The target was a C2H2-type domain-containing protein from the TACK group of archaea, and the sequence used may represent only one of its domains. Its binding site was a largely helical surface on which hydrophobic side chains lay among many acidic ones. The starting design was a 65-residue minibinder with two helices. All structures and outcomes described here came from computational prediction, and may not correspond to real binding.

The target sequence was: MPKSRIDKEEISKLIEEKAKEREVDLFIREILEVEQEMFEIEHPGDSAPGKSAFDKFTSTATVHDKIVERKLLLQMMEEIGGPEAIKKLEEARKRQSKTAEKAPQNESRQKLESPLLHIYECAECDFRSSPGKKFELDEHQMETGHSGYKELFL

The starting binder sequence was: MSARERGRRKRQALRDHRQTMDRIFDEMQRRFRESGGDEEAQEEILREFFDLRQEALDRFLAALQ

Predicted complex (target, then binder):
């Protein structure tokens, strides 16, 4: 028996809890990356005027694929970390939005892109997306089978 | 299998799938660009992209089982 005041079983539990926390953090990072990828597809910016026709023809399928990827990541993360992992993700989303609002003046033109002014509301229920994130409506429709939506300008 | 081990295995399968899709997208985008506006070639490239995408998705979903 070690002379430590800390039980070996307690140490093993702490290691396991830290491993779970690290795994949840990795999932959160991947989920936020997928969300950013979808946002960039929906708001391509000025760097490639008229985005290639291929990109335009494939963008809806690509966003829908990423919606499925995010759903799987969310399910896997919740299995490991439970409701606390979901709360942690929501806090991370808020921090990301707050950081984007503090961007320097040279970046303010990117924040004035018109898609950021739209909220997408389901026509069949009270669901509404975050501003500028049409993929949240798309996910809602895939999950519910609902169709139709309204766009609201901010 | 523990929840953590399942999560790690599924995460690896997803990472492999994303890499496969990136390679498919980049190759078909390149061929589409090089087609020089030939509409028949462009339609064929789009058809091939969606076929390859469906095949990759089927393999990914099977890997999750």
């Amino acid at each position: 028996m070690p002379k430590s005041r800390i039980d070996k079983e307690e140490i093993s539990k702490l290691i396991e809890e830290k491993a779970k926390e690290r795994e949840v953090d990795l999932f959160i990072r991947e989920i936020l990356e997928v969300e950013q990828e979808m946002f960039e597809i929906e708001h391509p910016g000025d760097s490639a005027p008229g985005k290639s026709a291929f990109d335009k023809f494939t963008s809806t399928a690509t966003v829908h694929d990423k919606i499925v990827e995010r759903k799987l990541l969310l399910q896997m993360m919740e299995e490991i970390g439970g409701p606390e992992a979901i709360k942690k993700l929501e806090e991370a989303r808020k921090r990301q939005s707050k950081t984007a609002e503090k961007a320097p003046q040279n970046e303010s033109r990117q924040k004035l892109e018109s898609p950021l002014l739209h909220i997408y509301e389901c026509a069949e229920c009270d669901f509404r997306s975050s501003p500028g994130k049409k993929f949240e409506l798309d996910e809602h429709q895939m999950e519910t089978g609902h169709s139709g939506y309204k766009e609201l300008f901010l | 299998m523990s929840a953590r081990e399942r999560g790690r295995r599924k995460r690896q399968a997803l990472r492999d799938h994303r890499q496969t899709m990136d390679r498919i997208f980049d190759e078909m985008q390149r061929r589409f660009r090089e087609s020089g506006g030939d509409e028949e070639a462009q339609e064929e490239i789009l058809r091939e992209f969606f076929d390859l995408r469906q095949e990759a998705l089927d393999r990914f979903l099977a890997a999750l089982q």

Each candidate was made from, and compared with, the best design so far, termed the parent sequence.

The first candidate changed Ile45 to Val in the second helix, and was predicted to bind about as tightly as the parent sequence. Both side chains only grazed the target's Phe54, so the lost methyl group had probably contributed little.

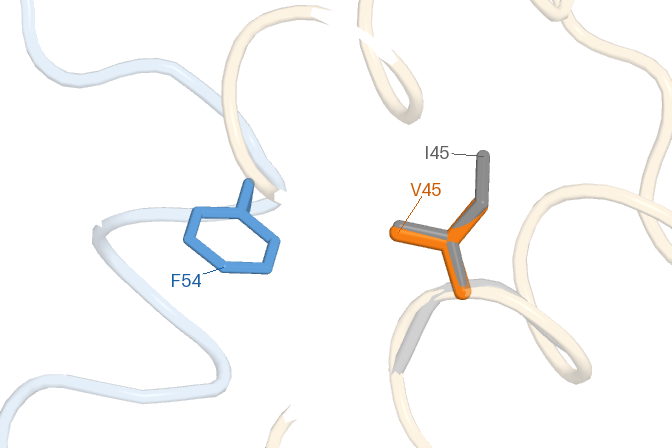
Ile45 to Val beside target Phe54, with the old side chain in gray, the new one in orange and target residues in blue. These views use one predicted model apiece and draw its polar contacts as dashes; the text goes by what most predictions agree on, which may be fewer bonds.

After the edits Leu46 to Tyr and Arg53 to Asn, both in the second helix, the binder showed a large loss in predicted affinity. Tyr46 rested against the target's Phe54 and Phe57, as leucine had. The short, neutral Asn53, however, lost arginine's packing and salt bridge with target Asp65 and only brushed Ala61. The missing charge pair was a plausible cause, but could not be separated from the added bulk at position 46.

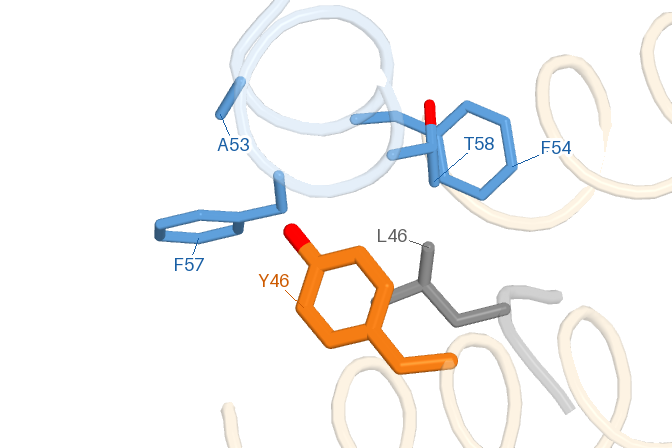
Leu46 to Tyr, with target Ala53, Phe54, Phe57 and Thr58.

With Arg15 to Ile and Gln29 to Tyr in the first helix, the candidate was modelled to be about as good a binder as the parent sequence. Ile15 gave up a salt bridge to target Glu30. Tyr29 lost the hydrogen bond to target Asp55 but lay against Ser52 and Phe54. Either the polar contacts were dispensable or gains offset their loss.

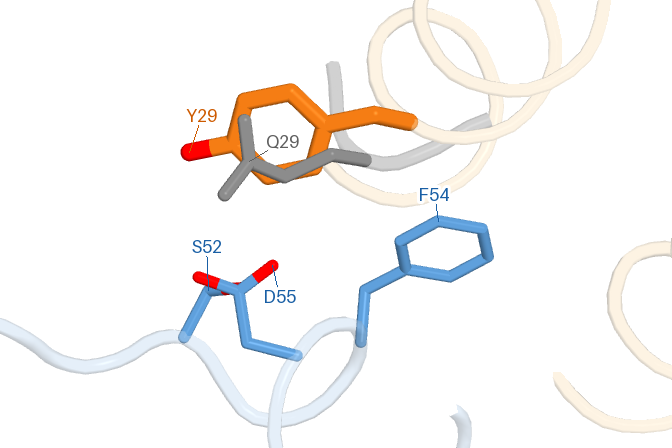
Gln29 to Tyr, with target Ser52, Phe54 and Asp55.

The pairing of Phe49 to Leu with Phe60 to Tyr, in the second helix, hurt predicted binding severely. Leu49 kept the target's Phe54 but exchanged Thr58 for Phe57, while Tyr60 stayed against Leu72. Removing an aromatic ring or placing a hydroxyl near a hydrophobic residue might each have been costly, but neither edit was tested alone.

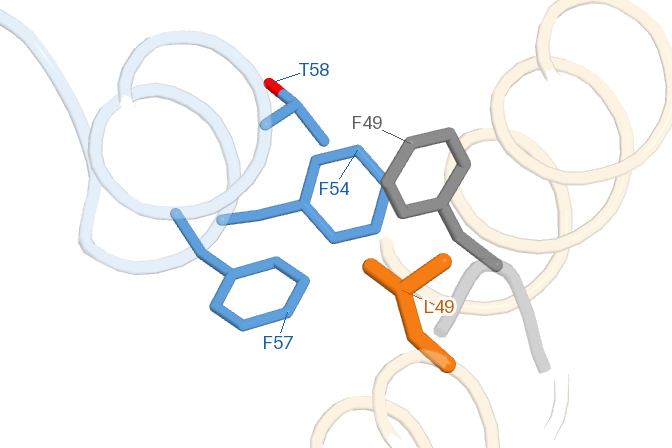
Phe49 to Leu, with target Phe54, Phe57 and Thr58.

For the Phe25 to Tyr candidate, predicted binding persisted essentially unchanged. This first-helix ring still met the target's Phe54, and its new hydroxyl allowed a hydrogen bond to Asp55. The binder's Gln29 lost its own bond to that aspartate, suggesting that one donor had simply replaced another.

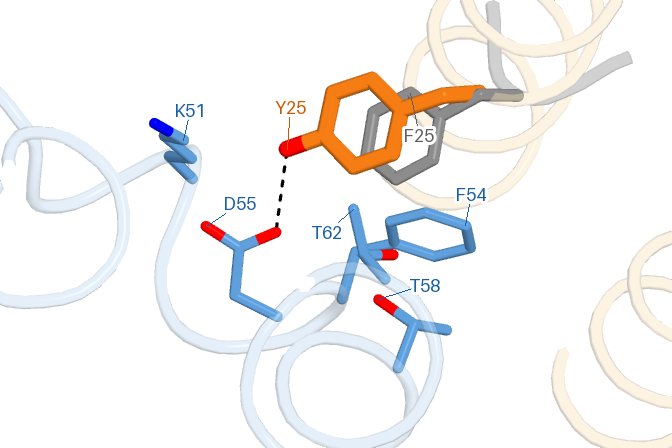
Phe25 to Tyr, with target Lys51, Phe54, Asp55, Thr58 and Thr62.

The computed affinity of the Arg6 to Gln candidate also appeared to match that of the parent sequence. Near the start of the first helix, arginine had made only glancing contact with target Glu79, and glutamine made no lasting contact. There had apparently been little to lose.

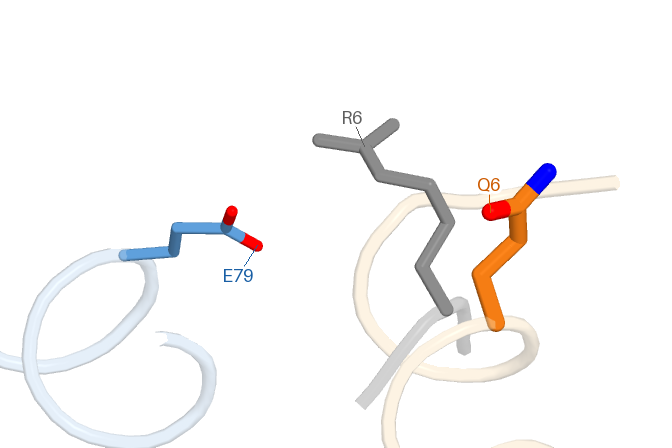
Arg6 to Gln, with target Glu79.

The Leu46 to Ala candidate was predicted to bind more weakly than the parent sequence. Alanine was too short to reach the target's Phe54 and Phe57, which leucine had covered, and salt bridges from binder Arg11 to Glu30 and binder Arg18 to Glu69 also disappeared. This single edit suggested that hydrophobic filling at position 46 helped to seat the binder.

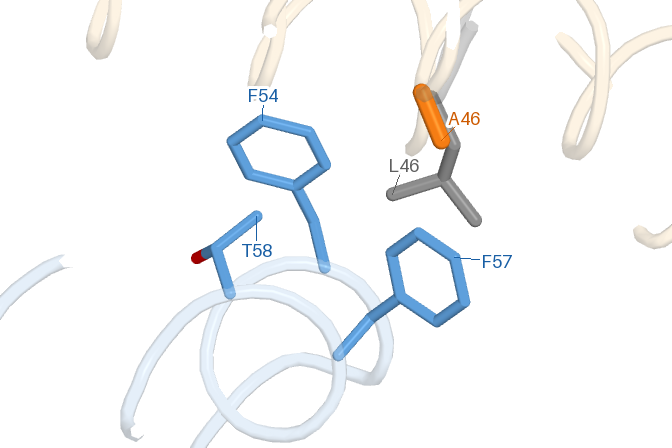
Leu46 to Ala, with target Phe54, Phe57 and Thr58.

After the edit His17 to Phe, in the middle of the first helix, the binder showed a gain in predicted affinity. Histidine had scarcely reached target Glu69, whereas phenylalanine lay against both Asp65 and Glu69. Acidic side chains have nonpolar carbons as well as charged tips, and the ring probably covered these. Elsewhere, binder Lys10 gained contact with target Leu72 and binder Arg53 with Ala61, although binder Arg18 lost its salt bridge to Glu37. This candidate became the parent sequence.

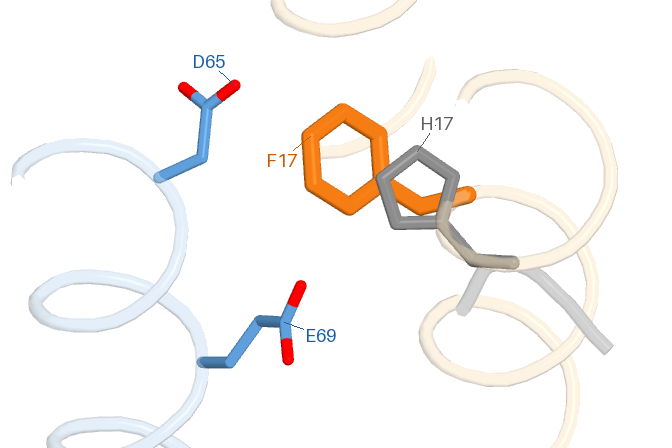
His17 to Phe, with target Asp65 and Glu69.

With Phe25 to Arg, the candidate was expected to be as good a binder as the new parent sequence. Close contact with the target's Phe54 gave way to a light touch on Phe54 and Thr62, implying that this ring was not essential.

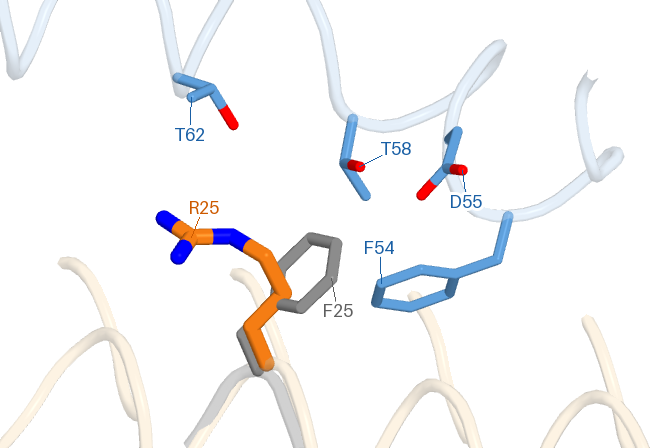
Phe25 to Arg, with target Phe54, Asp55, Thr58 and Thr62.

Combining Gly7 to Val in the first helix with Leu61 to Phe in the second helped predicted binding. Glycine, lacking a side chain, had hardly met target Met76, but valine nestled among Phe27, Met76, Glu79 and Ile80. Phe61 turned leucine's marginal contact with target Val68 into firm packing, and binder Arg6 gained a salt bridge to Glu79. Both edits plausibly filled vacant space against hydrophobic surface, although their contributions could not be separated. Both joined Phe17 in the parent sequence.

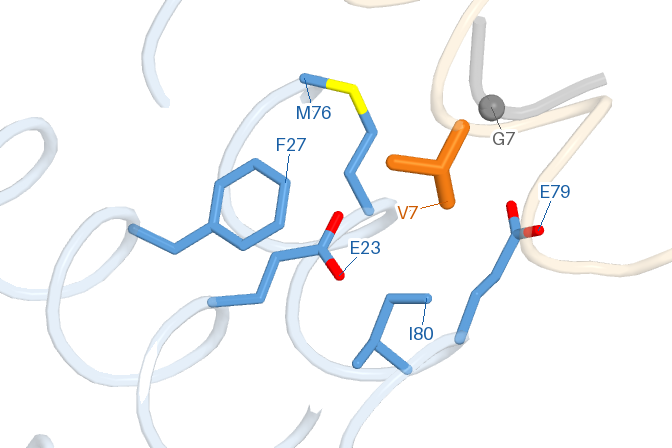
Gly7 to Val, with target Glu23, Phe27, Met76, Glu79 and Ile80.

For the Met28 to Ser candidate, modelled binding held steady. Even the small serine stayed in contact with the target's Phe54, so this first-helix position did not seem to need a long hydrophobic side chain.

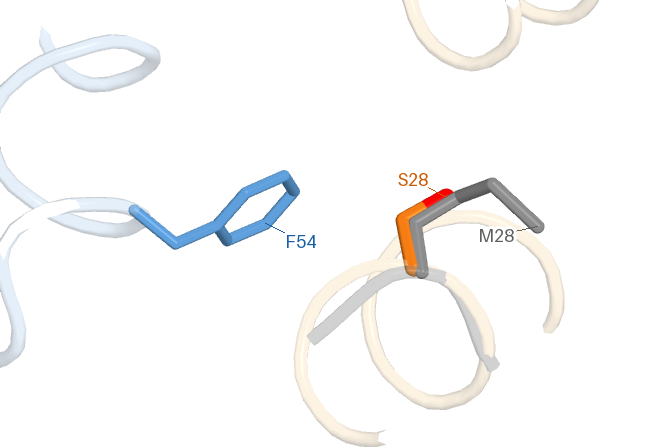
Met28 to Ser beside target Phe54, with the old binder laid onto the new pose.

The predicted affinity of the Gln29 to His candidate seemed no different from that of the parent sequence. Histidine remained against the target's Phe54 and hydrogen-bonded to the loop residue Ser52 instead of Asp55, apparently an even exchange.

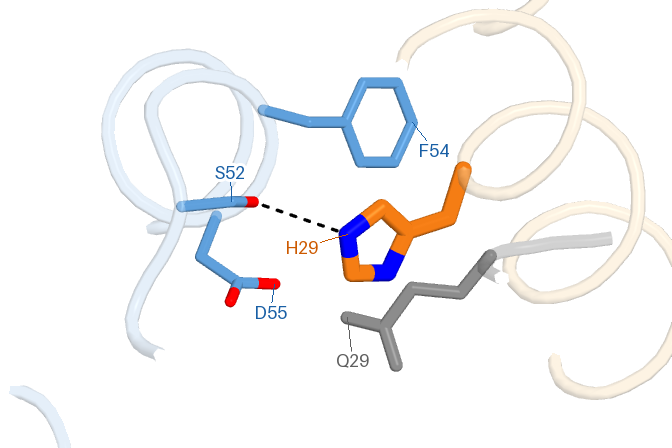
Gln29 to His, with target Ser52, Phe54 and Asp55.

A candidate joining Phe25 to Arg with Met28 to Ser was computed to bind as tightly as the parent sequence. Arg25 left the target's Phe54 and hydrogen-bonded to Thr62, while Ser28 remained beside Phe54. Two hydrophobic side chains were thus spared at once, perhaps because binder Phe32, Leu46 and Phe49 still surrounded that ring.

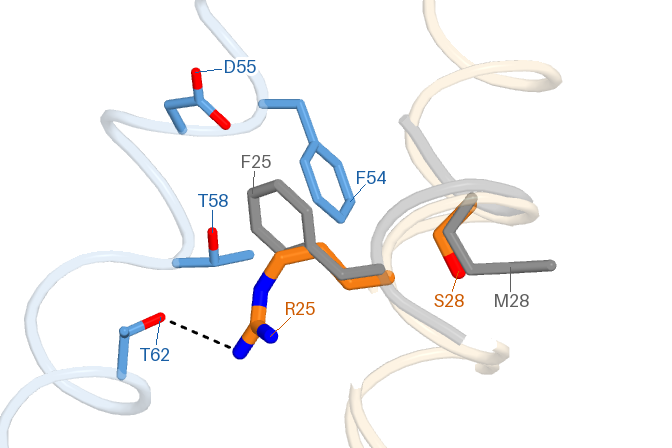
Phe25 to Arg and Met28 to Ser, with target Phe54, Asp55, Thr58 and Thr62.

After Phe25 to Arg together with Gln29 to His, predicted affinity remained at parity with the parent sequence. Arg25 skimmed the target's Phe54, Thr62 and Asp65 without forming a salt bridge. His29 again kept Phe54 and traded Asp55 for Ser52.

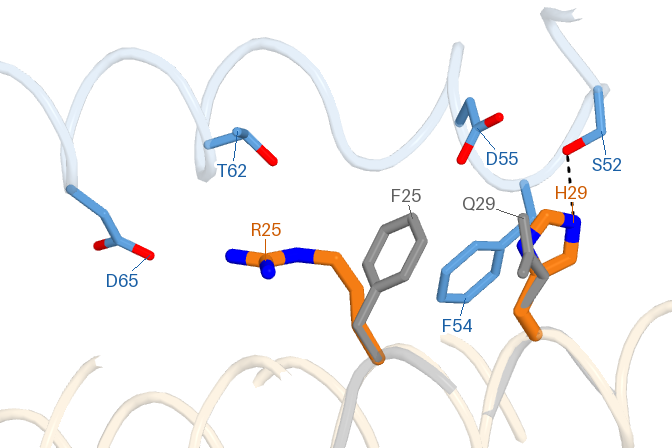
Gln29 to His and Phe25 to Arg, with target Ser52, Phe54, Asp55, Thr62 and Asp65 and the old binder laid onto the new pose.

The Arg11 to Met candidate was, by prediction, as good a binder as the parent sequence. Methionine lost the salt bridge to target Glu30 but preserved the contacts with Phe27 and Met76. The long nonpolar stem of this first-helix arginine may therefore have mattered more than its charge.

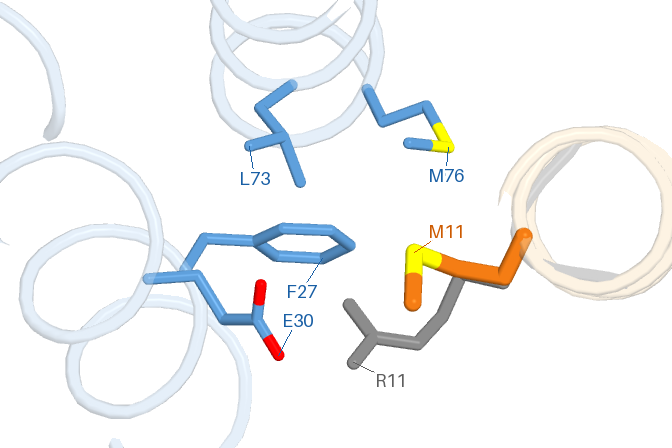
Arg11 to Met, with target Phe27, Glu30, Leu73 and Met76.

Making the edits Met28 to Ser and Gln29 to His together did not appreciably change predicted binding. Both residues stayed against the target's Phe54, and His29 bonded to Ser52 in place of Asp55. Each behaved much as it had alone.

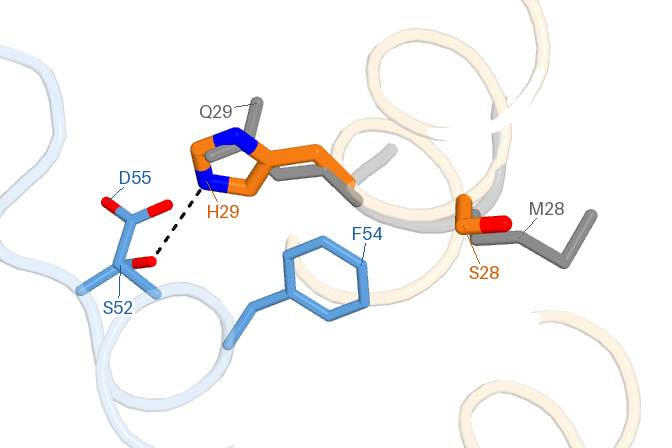
Gln29 to His and Met28 to Ser, with target Ser52, Phe54 and Asp55.

For Phe25 to Arg alone, now on the parent sequence carrying Val7 and Phe61, computed binding was again unaltered. Arginine only brushed the target's Phe54 and Thr62, so the tolerance for losing this ring had survived the intervening edits.

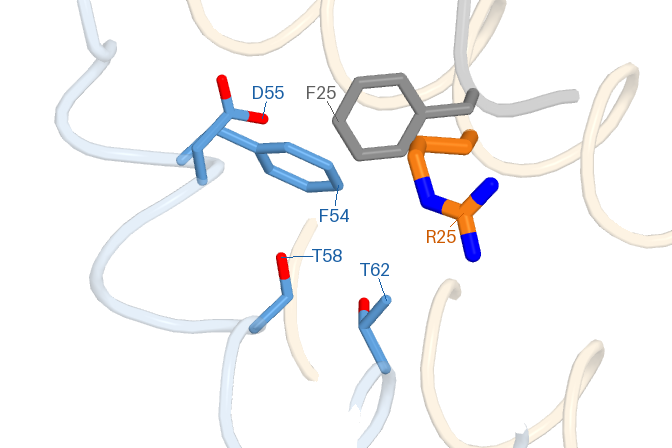
Phe25 to Arg, with target Phe54, Asp55, Thr58 and Thr62.

The expected affinity of the Glu39 to Val candidate was similar to that of the parent sequence. Neither residue at this second-helix position engaged the target consistently, which probably explained why removing the charge had no clear effect.

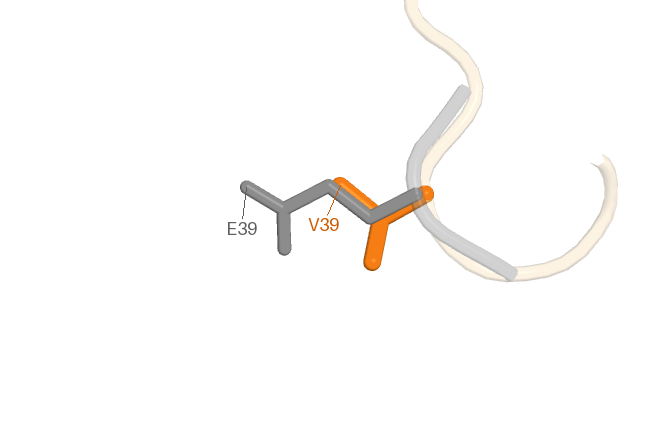
Glu39 to Val, with the old binder laid onto the new pose and no target residue near enough to be drawn.

The Gln29 to Asp candidate was likewise predicted to bind as tightly as the parent sequence. Aspartate lost the hydrogen bond to target Asp55, as expected between two acids, but formed one with Ser52 and stayed against Phe54. Every residue tried here had kept that contact with Phe54, whatever its polar partner.

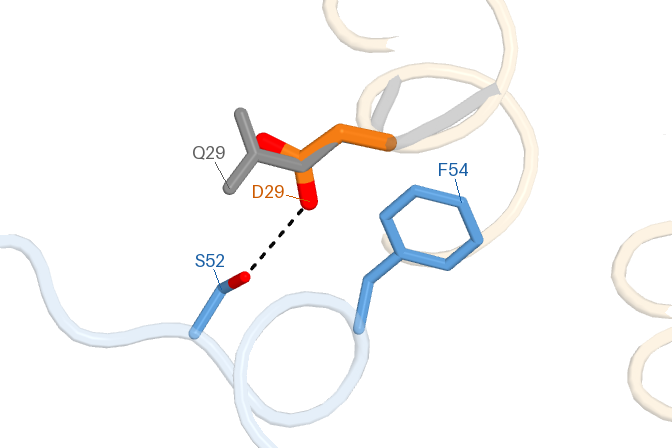
Gln29 to Asp, with target Ser52 and Phe54.

The best design overall carried His17 to Phe, Gly7 to Val and Leu61 to Phe. It was predicted to bind far better than the starting design, and its interface was modelled with confidence.

Its sequence was: MSARERVRRKRQALRDFRQTMDRIFDEMQRRFRESGGDEEAQEEILREFFDLRQEALDRFFAALQ

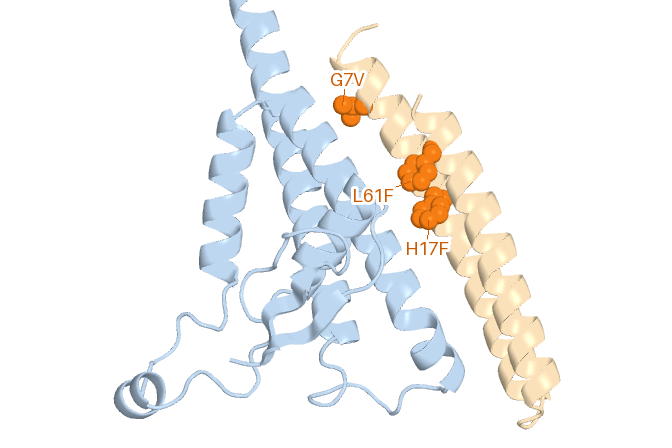
The final complex, with the target in pale blue, the binder in pale orange and the side chains that differ from the start as orange spheres.

Taken together, the predictions favored broad hydrophobic coverage of this target. Its Phe54 and Phe57 were best served by a substantial nonpolar side chain at binder position 46, with leucine preferred to alanine, flanked by Phe32 and Phe49. Farther along the site, the favored design placed Phe17 over target Asp65, Phe61 against Val68, Phe60 and Leu64 against Leu72, and the compact Val7 among Phe27, Met76 and Ile80. Both improvements came where slight contacts became close packing.

Basic binder residues complemented the acidic surface, but the salt bridges from positions 11 and 15 appeared dispensable, while that from Arg53 to target Asp65 seemed prudent to keep. Positions 6, 25, 28, 29, 39 and 45 tolerated the edits tried without predicted benefit. The predictions argued against truncating Leu46, and most strongly against the combinations of Tyr46 with Asn53 and of Leu49 with Tyr60.